Researcher: Which surface does this antibody Fv cover on the biotin carboxyl carrier protein of Lactobacillus-family bacterium Lentilactobacillus, a part of acetyl-CoA carboxylase?

The target is MNIETVRELAKILKENQLSELTYQSGNDRLKLKRALTQPAAPSSPAAPEPAVSDEQNTINATTIGTFYSSKSPDDPPFVSIGDHIEIGDTIGIIEAMKVMNEIKADKAGTVTQILATDGQGVEFDEPLIQLA

The starting design is VH: QVQLVQSGAEVKKPGASVKVSCKASGYTFTTYAIHWVRQAPGQGLEWMGWINPKDDRTNYAQKFQGRVTMTRDTSISTAYMELSRLRSDDTAVYYCARREPYDDDRYVMEFAYWGQGTLVTVSS VL: DIQMTQSPSSLSASVGDRVTITCRASQSNTYEANWYQQKPGKAPKLLIYAASNLQSGVPSRFSGSGSGTDFTLTISSLQPEDFATYYCQQGNPFVTTFGQGTKVEIK

Backbone model:
């Protein structure tokens, strides 16, 4: 079994949000597992209520996971209130299955509110950034 | 040369709060997050969280959410960690730490620079 | 949080011995582990970052390897100054955890 096959299987596990994948070919057997328990995300943010939002003009989460507003603890946020963003601009990161996934803007506009906070658990299609 | 110099040892009673300081020098304070790590006597290392001193962003380990507050004062290049509602099992040495700059080979969270540690003793 | 489990918890070794310490992450991890040395009364010292990279100023007898969930620190020829406690740390850039430690004692 070669390492590229292992990498492709791990990617399939990650992309389909599976808890376990078993592969067997001849004498080779591979079992890949991931924990489905999201690390420590508060299951409901003791959330400040969402601020006013315009439901049609948001950039939304593309996957379930943990949101971060910057590339690292040391880096500035990808966007700040008042920034103009274009389609394709990175606006945040969602960590899912130990992979950091950049979230790209699918709309252009001016950021009026950042709806998610660092370390927040987010769900698919959850609004992250409010635009005007 | 990067230096992180922490405040002195403290003795507290259960239920009190403690605020430990970490004064940075030898670099631009706002460029790197300050991490806090504690170690109970005879025990291992326990990461508590980080603060970005430029914009006050924080992320706390789950165990400490609701009890820890990390702050900073950029005018004196100092980060703070405050732990509230202290219990006897909060007795530990508290460290501040900082990483090296990111690069292609150094993309993980690692701590190359450490403060000298601050002993906090919680006893009745 | 990802838990990091070190093995063994302690070991006794003689000067010149080859020492191997392992660290297992509780979940598959795309971020390589770091390794630290700590002597009593001192802050930890970074030895290895991102599984296999030697930190500047660390002797070449220290090496690291591993990926995924299994990581190893090796001391090729133990020296008197190497008797200490060693910690692994998972390398997620936002949230980290340390192993429980492995004490290396002289025998």
């Amino acid at each position: 079994m070669n390492i590229e096959t292992v990498r492709e299987l791990a990617k399939i596990l990650k992309e389909n949000q599976l808890s376990e994948l078993t592969y067997q070919s001849g004498n080779d057997r591979l079992k890949l597992k991931r924990a489905l328990t999201q690390p420590a995300a508060p299951s409901s943010p003791a959330a400040p209520e969402p601020a006013v939002s315009d439901e049609q003009n948001t950039i939304n989460a593309t996957t379930i996971g943990t949101f971060y507003s910057s590339k690292s603890p040391d880096d500035p946020p990808f966007v700040s209130i008042g920034d103009h963003i274009e389609i394709g601009d990175t606006i945040g990161i969602i960590e899912a299955m130990k992979v950091m996934n950049e979230i790209k803007a699918d709309k252009a506009g001016t950021v009026t509110q950042i709806l998610a906070t660092d370390g927040q658990g987010v769900e698919f299609d959850e609004p992250l950034i409010q635009l005007a | 040369q990067v230096q992180l110099v922490q405040s002195g040892a403290e003795v507290k009673k259960p239920g009190a709060s403690v605020k430990v300081s970490c004064k940075a020098s030898g670099y631009t304070f706002t460029t790197y997050a300050i991490h806090w790590v504690r170690q109970a006597p005879g025990q291992g290392l326990e990461w508590m969280g980080w603060i970005n001193p430029k914009d006050d962003r924080t992320n706390y380990a789950q165990k400490f959410q609701g009890r820890v507050t990390m702050t900073r004062d950029t005018s004196i290049s100092t980060a703070y960690m405050e732990l509230s509602r202290l219990r006897s099992d909060d007795t530990a040495v508290y460290y501040c730490a900082r990483r090296e700059p990111y690069d292609d080979d150094r993309y993980v969270m690692e701590f190359a620079y450490w403060g000298q540690g601050t002993l906090v003793t919680v006893s009745s | 949080d990802i838990q990091m489990t070190q093995s063994p918890s302690s070991l006794s070794a003689s000067v010149g011995d080859r020492v191997t310490i392992t660290c297992r992450a509780s979940q598959s991890n795309t971020y390589e582990a770091n390794w630290y040395q700590q002597k009593p009364g001192k802050a930890p010292k970074l030895l290895i970052y991102a599984a296999s990279n030697l930190q500047s100023g660390v002797p070449s007898r220290f090496s690291g390897s591993g990926s995924g969930t299994d990581f190893t620190l090796t001391i090729s020829s133990l020296q008197p100054e190497d008797f200490a406690t060693y910690y692994c740390q998972q390398g997620n850039p936002f949230v980290t955890t340390f192993g429980q430690g492995t004490k290396v004692e002289i025998k």

Modeller: Mainly the loop from S69 to P77, plus nearby Y68, E95, K98, M100 and D118. VH A33, W50 and N52 gather around target P73, VH R57 pairs with D118, and VL F94 lies between Y68, the loop and M100. Numbering is sequential along each chain. All structures and binding effects here come from computation, not measurement.

Researcher: What comes of R to K at VH position 99, with V to T at VL position 95?

Modeller: Predicted affinity rises. Old and new side chains alike only graze the target, VH 99 at D74 and VL 95 at Y68, so contacts don't explain the gain. This becomes the template, the best design so far, on which further swaps are made.

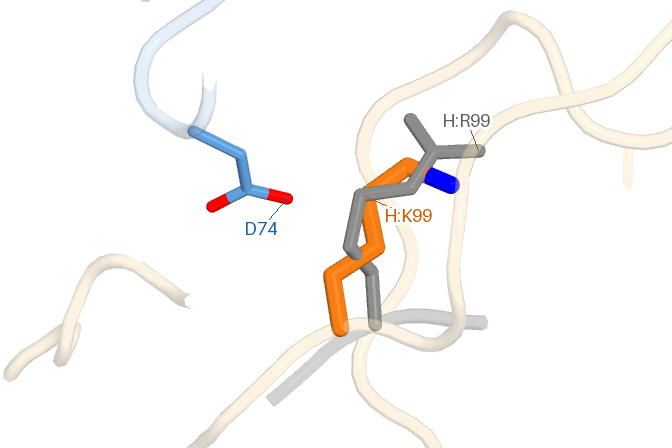
R to K at VH position 99 near target D74, with the old side chain gray, the new orange and target residues blue. Each close-up shows one of several predicted models, with close polar atoms joined by dashes; only those that persist from model to model count as bonds in the text.

Researcher: And R to K at VH position 57, with F to L at VL position 94?

Modeller: Predicted affinity falls sharply, and the binder has no reliable placement. VH R57 hydrogen-bonds to target S70 and the D75 backbone, rests on P77 and forms a salt bridge with D118. Lysine keeps the charge but has fewer hydrogen-bond donors, while leucine offers less surface than the F94 ring. Either swap could be responsible.

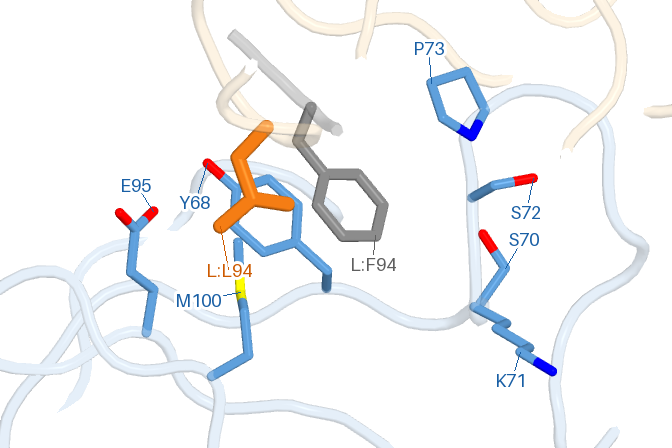
F to L at VL position 94, overlaid on the earlier pose, among target Y68, S70–P73, E95 and M100.

Researcher: How about A to H at VH position 33, with P to I at VL position 93?

Modeller: Predicted affinity decreases. Histidine still meets target P73 and D74, but VL 93 moves from M100 to Y68 and the binder shifts. Despite some new contacts, VH N52 loses its bond to P73, and R57 lets go of S70 and D118, which may explain the cost.

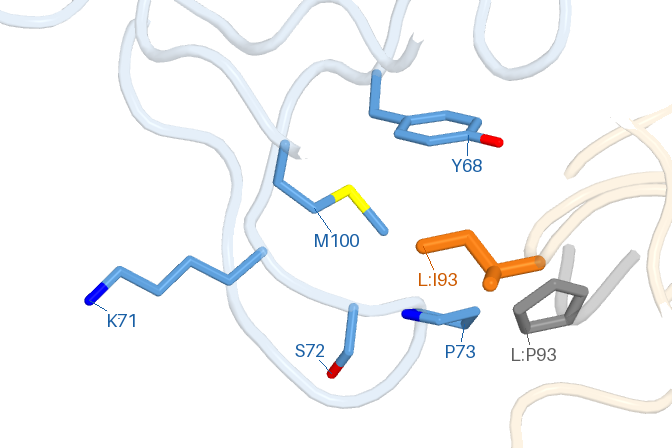
P to I at VL position 93, with the old binder overlaid on the new pose, near target Y68, K71–P73 and M100.

Researcher: What about A to K at VH position 33 alone?

Modeller: Predicted affinity falls steeply, with no dependable pose. Alanine sits against target P73 while its backbone bonds to D74. Lysine could in principle pair with that aspartate, but probably lacks room.

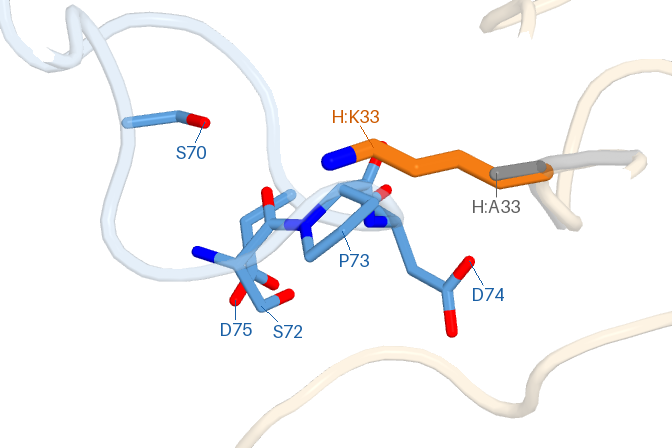
A to K at VH position 33, overlaid on the earlier pose, beside target S70 and S72–D75.

Researcher: And Y to K at VH position 102?

Modeller: Predicted affinity increases, making this the template. The tyrosine touches target S72 and D74 in the starting design, but neither it nor lysine holds a lasting contact in this comparison. Positive charge might suit the acidic loop from a distance, though that is conjecture.

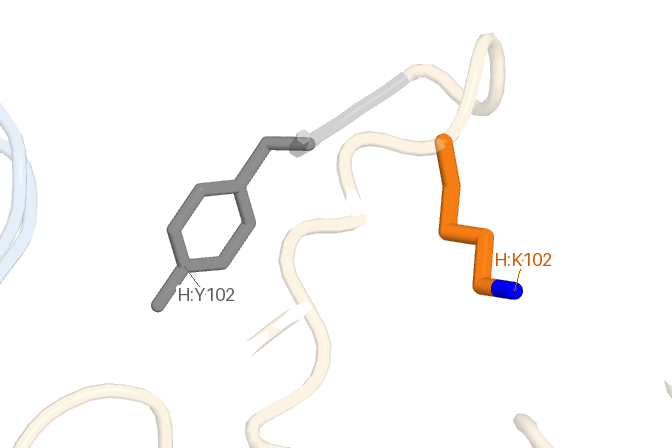
Y to K at VH position 102, with the old binder overlaid on the new pose and no target residue close enough to draw.

Researcher: What follows from N to D at VH position 52 and Y to M at VH position 107?

Modeller: A large fall in predicted affinity, and an uncertain pose. VH N52 hydrogen-bonds to the target P73 backbone. Aspartate cannot donate that bond and brings negative charge near D74 and D75. VH Y107 has no stable contact to lose, but its swap may still contribute.

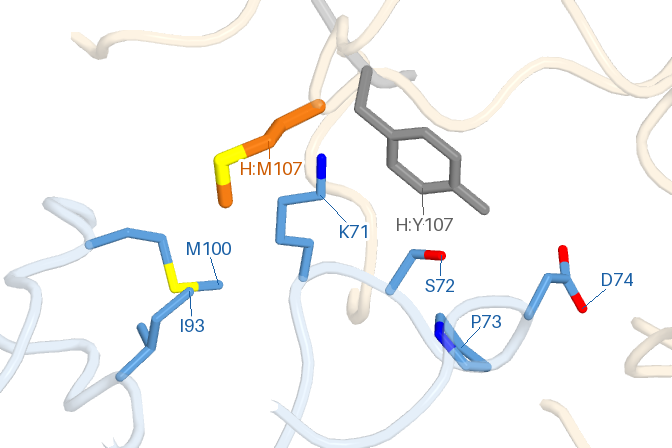
Y to M at VH position 107, near target K71–D74, I93 and M100.

Researcher: Suppose we take N to S at VH position 59 and F to R at VL position 94?

Modeller: Predicted affinity decreases greatly. VL F94 contacts target Y68, S70 through P73, and M100, whereas arginine keeps only Y68. Serine gives up the asparagine's light touch on Y68, D118 and G119, and the VH R57 salt bridge disappears. Losing the ring is a plausible cause, though the swaps aren't separated.

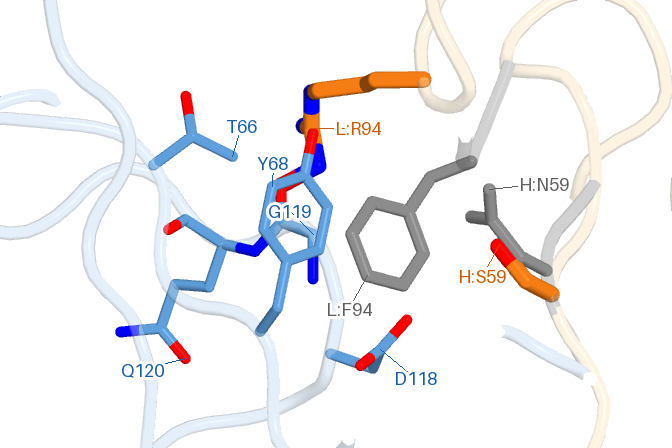
F to R at VL position 94 and N to S at VH position 59, with the old binder overlaid on the new pose, near target T66, Y68 and D118–Q120.

Researcher: How does the design with T to D at VH position 31 and T to G at VL position 30 fare?

Modeller: Predicted affinity rises, and both swaps enter the template. VH 31 still only brushes target D74, VL 30 loses a faint contact with K98, and VL N92 replaces Y31 against M100. Glycine may let its loop resettle, but neither swap can be credited alone.

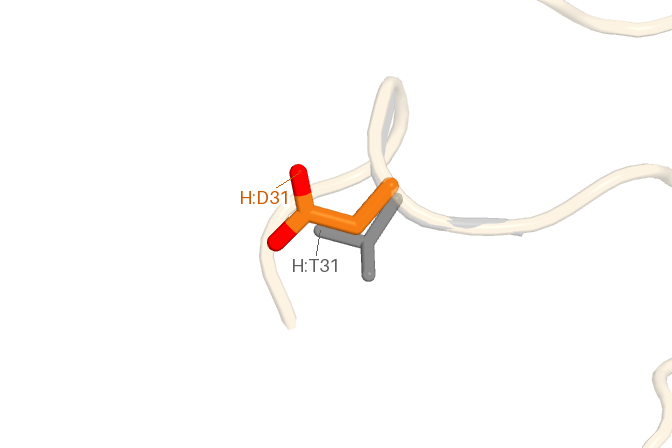
T to D at VH position 31, with no target residue close enough to draw.

Researcher: And N to L at VH position 52, with K to A at VH position 99?

Modeller: Predicted affinity falls a long way, leaving no trustworthy pose. Leucine's side chain cannot hydrogen-bond to the target P73 backbone, and alanine removes a positive charge at the fringe of D74. Both could matter.

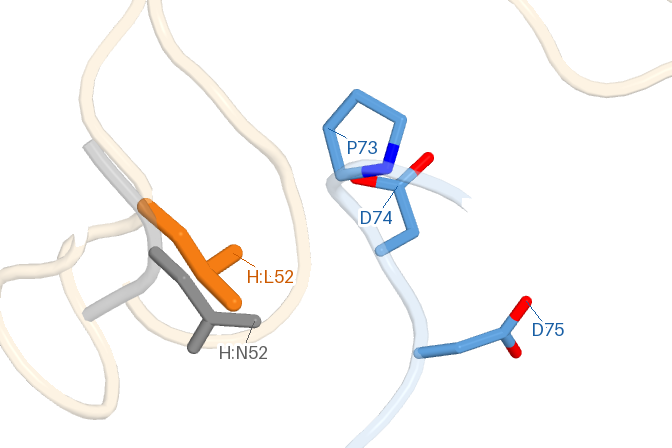
N to L at VH position 52, beside target P73–D75.

Researcher: What about A to L at VH position 33, with P to G at VL position 93?

Modeller: There is a large decrease in predicted affinity. Leucine keeps target P73 but loses the backbone bond to D74, again suggesting crowding. Glycine retains only proline's glancing contact with P73 and may loosen the loop carrying VL F94, which leaves S70 and K71. The template's salt bridge from VH D105 to K71 also goes.

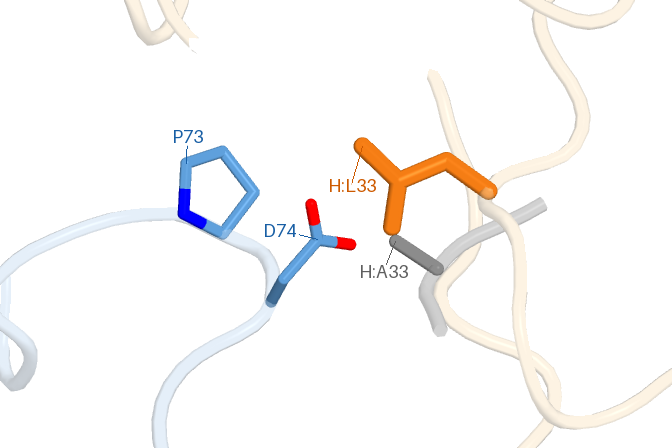
A to L at VH position 33, beside target P73 and D74.

Researcher: And S to D at VL position 28, with F to M at VL position 94?

Modeller: Predicted affinity falls. Methionine preserves much of the ring's footprint but misses target S70 and I93, so a flexible hydrophobic chain seems only a partial substitute. Aspartate forms no salt bridge with K98; instead, both VL 28 and Q27 lose touch with it.

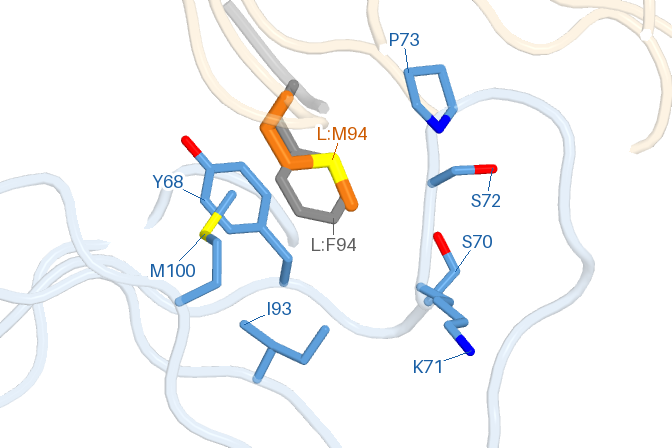
F to M at VL position 94, among target Y68, S70–P73, I93 and M100.

Researcher: What happens with D to N at VH position 31 and P to Y at VH position 101?

Modeller: Predicted affinity decreases. Asparagine skims target D74 as aspartate does, while tyrosine loses proline's marginal contact there. Proline may help shape its loop, but the contacts explain little.

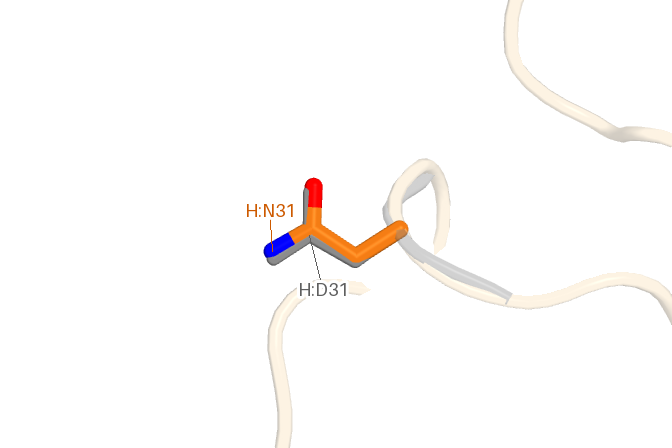
D to N at VH position 31, with no target residue close enough to draw.

Researcher: And N to D at VH position 59 by itself?

Modeller: Predicted affinity falls sharply, even though aspartate gains a hydrogen bond to target Y68. The asparagine lies near D118, so repulsion between two acids may outweigh the new bond.

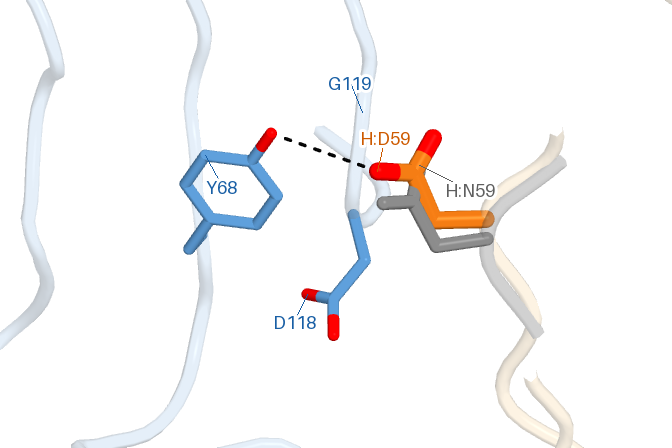
N to D at VH position 59, near target Y68, D118 and G119.

Researcher: How about N to I at VL position 29?

Modeller: Here predicted affinity decreases. A faint contact with target K98 vanishes, along with VL Q27 against K98, VL N92 against M100 and the VH D105 bridge to K71. VH Y107 gains contacts with S72 through D74, apparently too little to compensate.

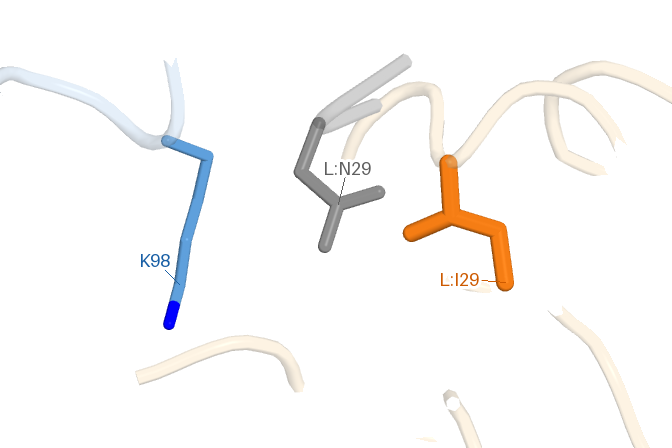
N to I at VL position 29, near target K98.

Researcher: And N to F at VH position 52, with N to H at VH position 59?

Modeller: Predicted affinity falls heavily. Phenylalanine leans on target P73 and D74 but lacks the backbone hydrogen bond, and histidine settles against Y68. Added ring contact seems a poor trade for these small amides.

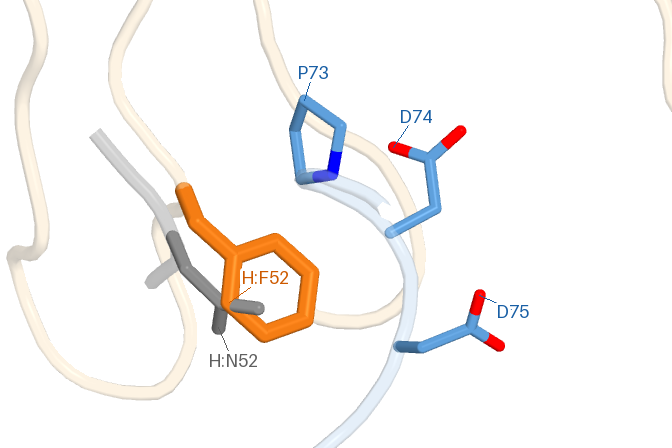
N to F at VH position 52, beside target P73–D75.

Researcher: Which design is best overall?

Modeller: The template carrying VH D31, K99 and K102 with VL G30 and T95. Its predicted affinity is far above the start's, and its interface is confidently modelled.

Its sequence is VH: QVQLVQSGAEVKKPGASVKVSCKASGYTFTDYAIHWVRQAPGQGLEWMGWINPKDDRTNYAQKFQGRVTMTRDTSISTAYMELSRLRSDDTAVYYCARKEPKDDDRYVMEFAYWGQGTLVTVSS VL: DIQMTQSPSSLSASVGDRVTITCRASQSNGYEANWYQQKPGKAPKLLIYAASNLQSGVPSRFSGSGSGTDFTLTISSLQPEDFATYYCQQGNPFTTTFGQGTKVEIK

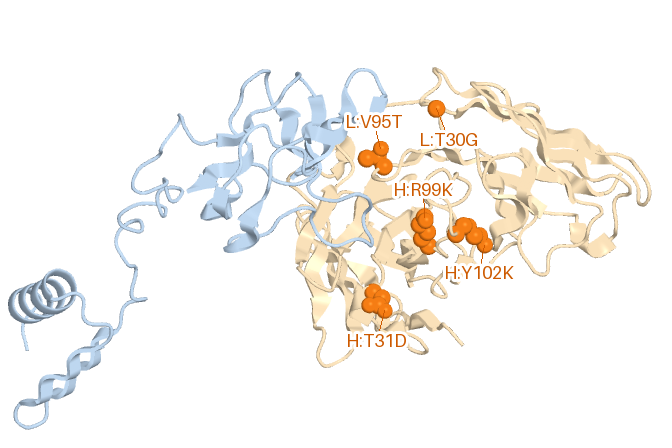
The final complex, with the target pale blue, the binder pale orange and side chains that differ from the start as orange spheres.

Researcher: So what does this target want from a binder?

Modeller: The predictions favor a close fit around target P73: small alanine at VH 33, the VH W50 ring, and a hydrogen-bond donor such as asparagine at VH 52. They favor arginine at VH 57, reaching S70, D75 and D118, and phenylalanine at VL 94, spanning Y68 to M100. Support comes from VH D105 pairing with K71, VL N92 bonding to E95 and VL Q27 resting on K98. Evidence for VH 52, VH 57 and VL 94 comes only from paired swaps, and W50 is never varied.

Avoid bulk at VH 33, an acid at VH 59 and isoleucine at VL 29. The predicted gains all come from the interface's margins, with the central residues left intact.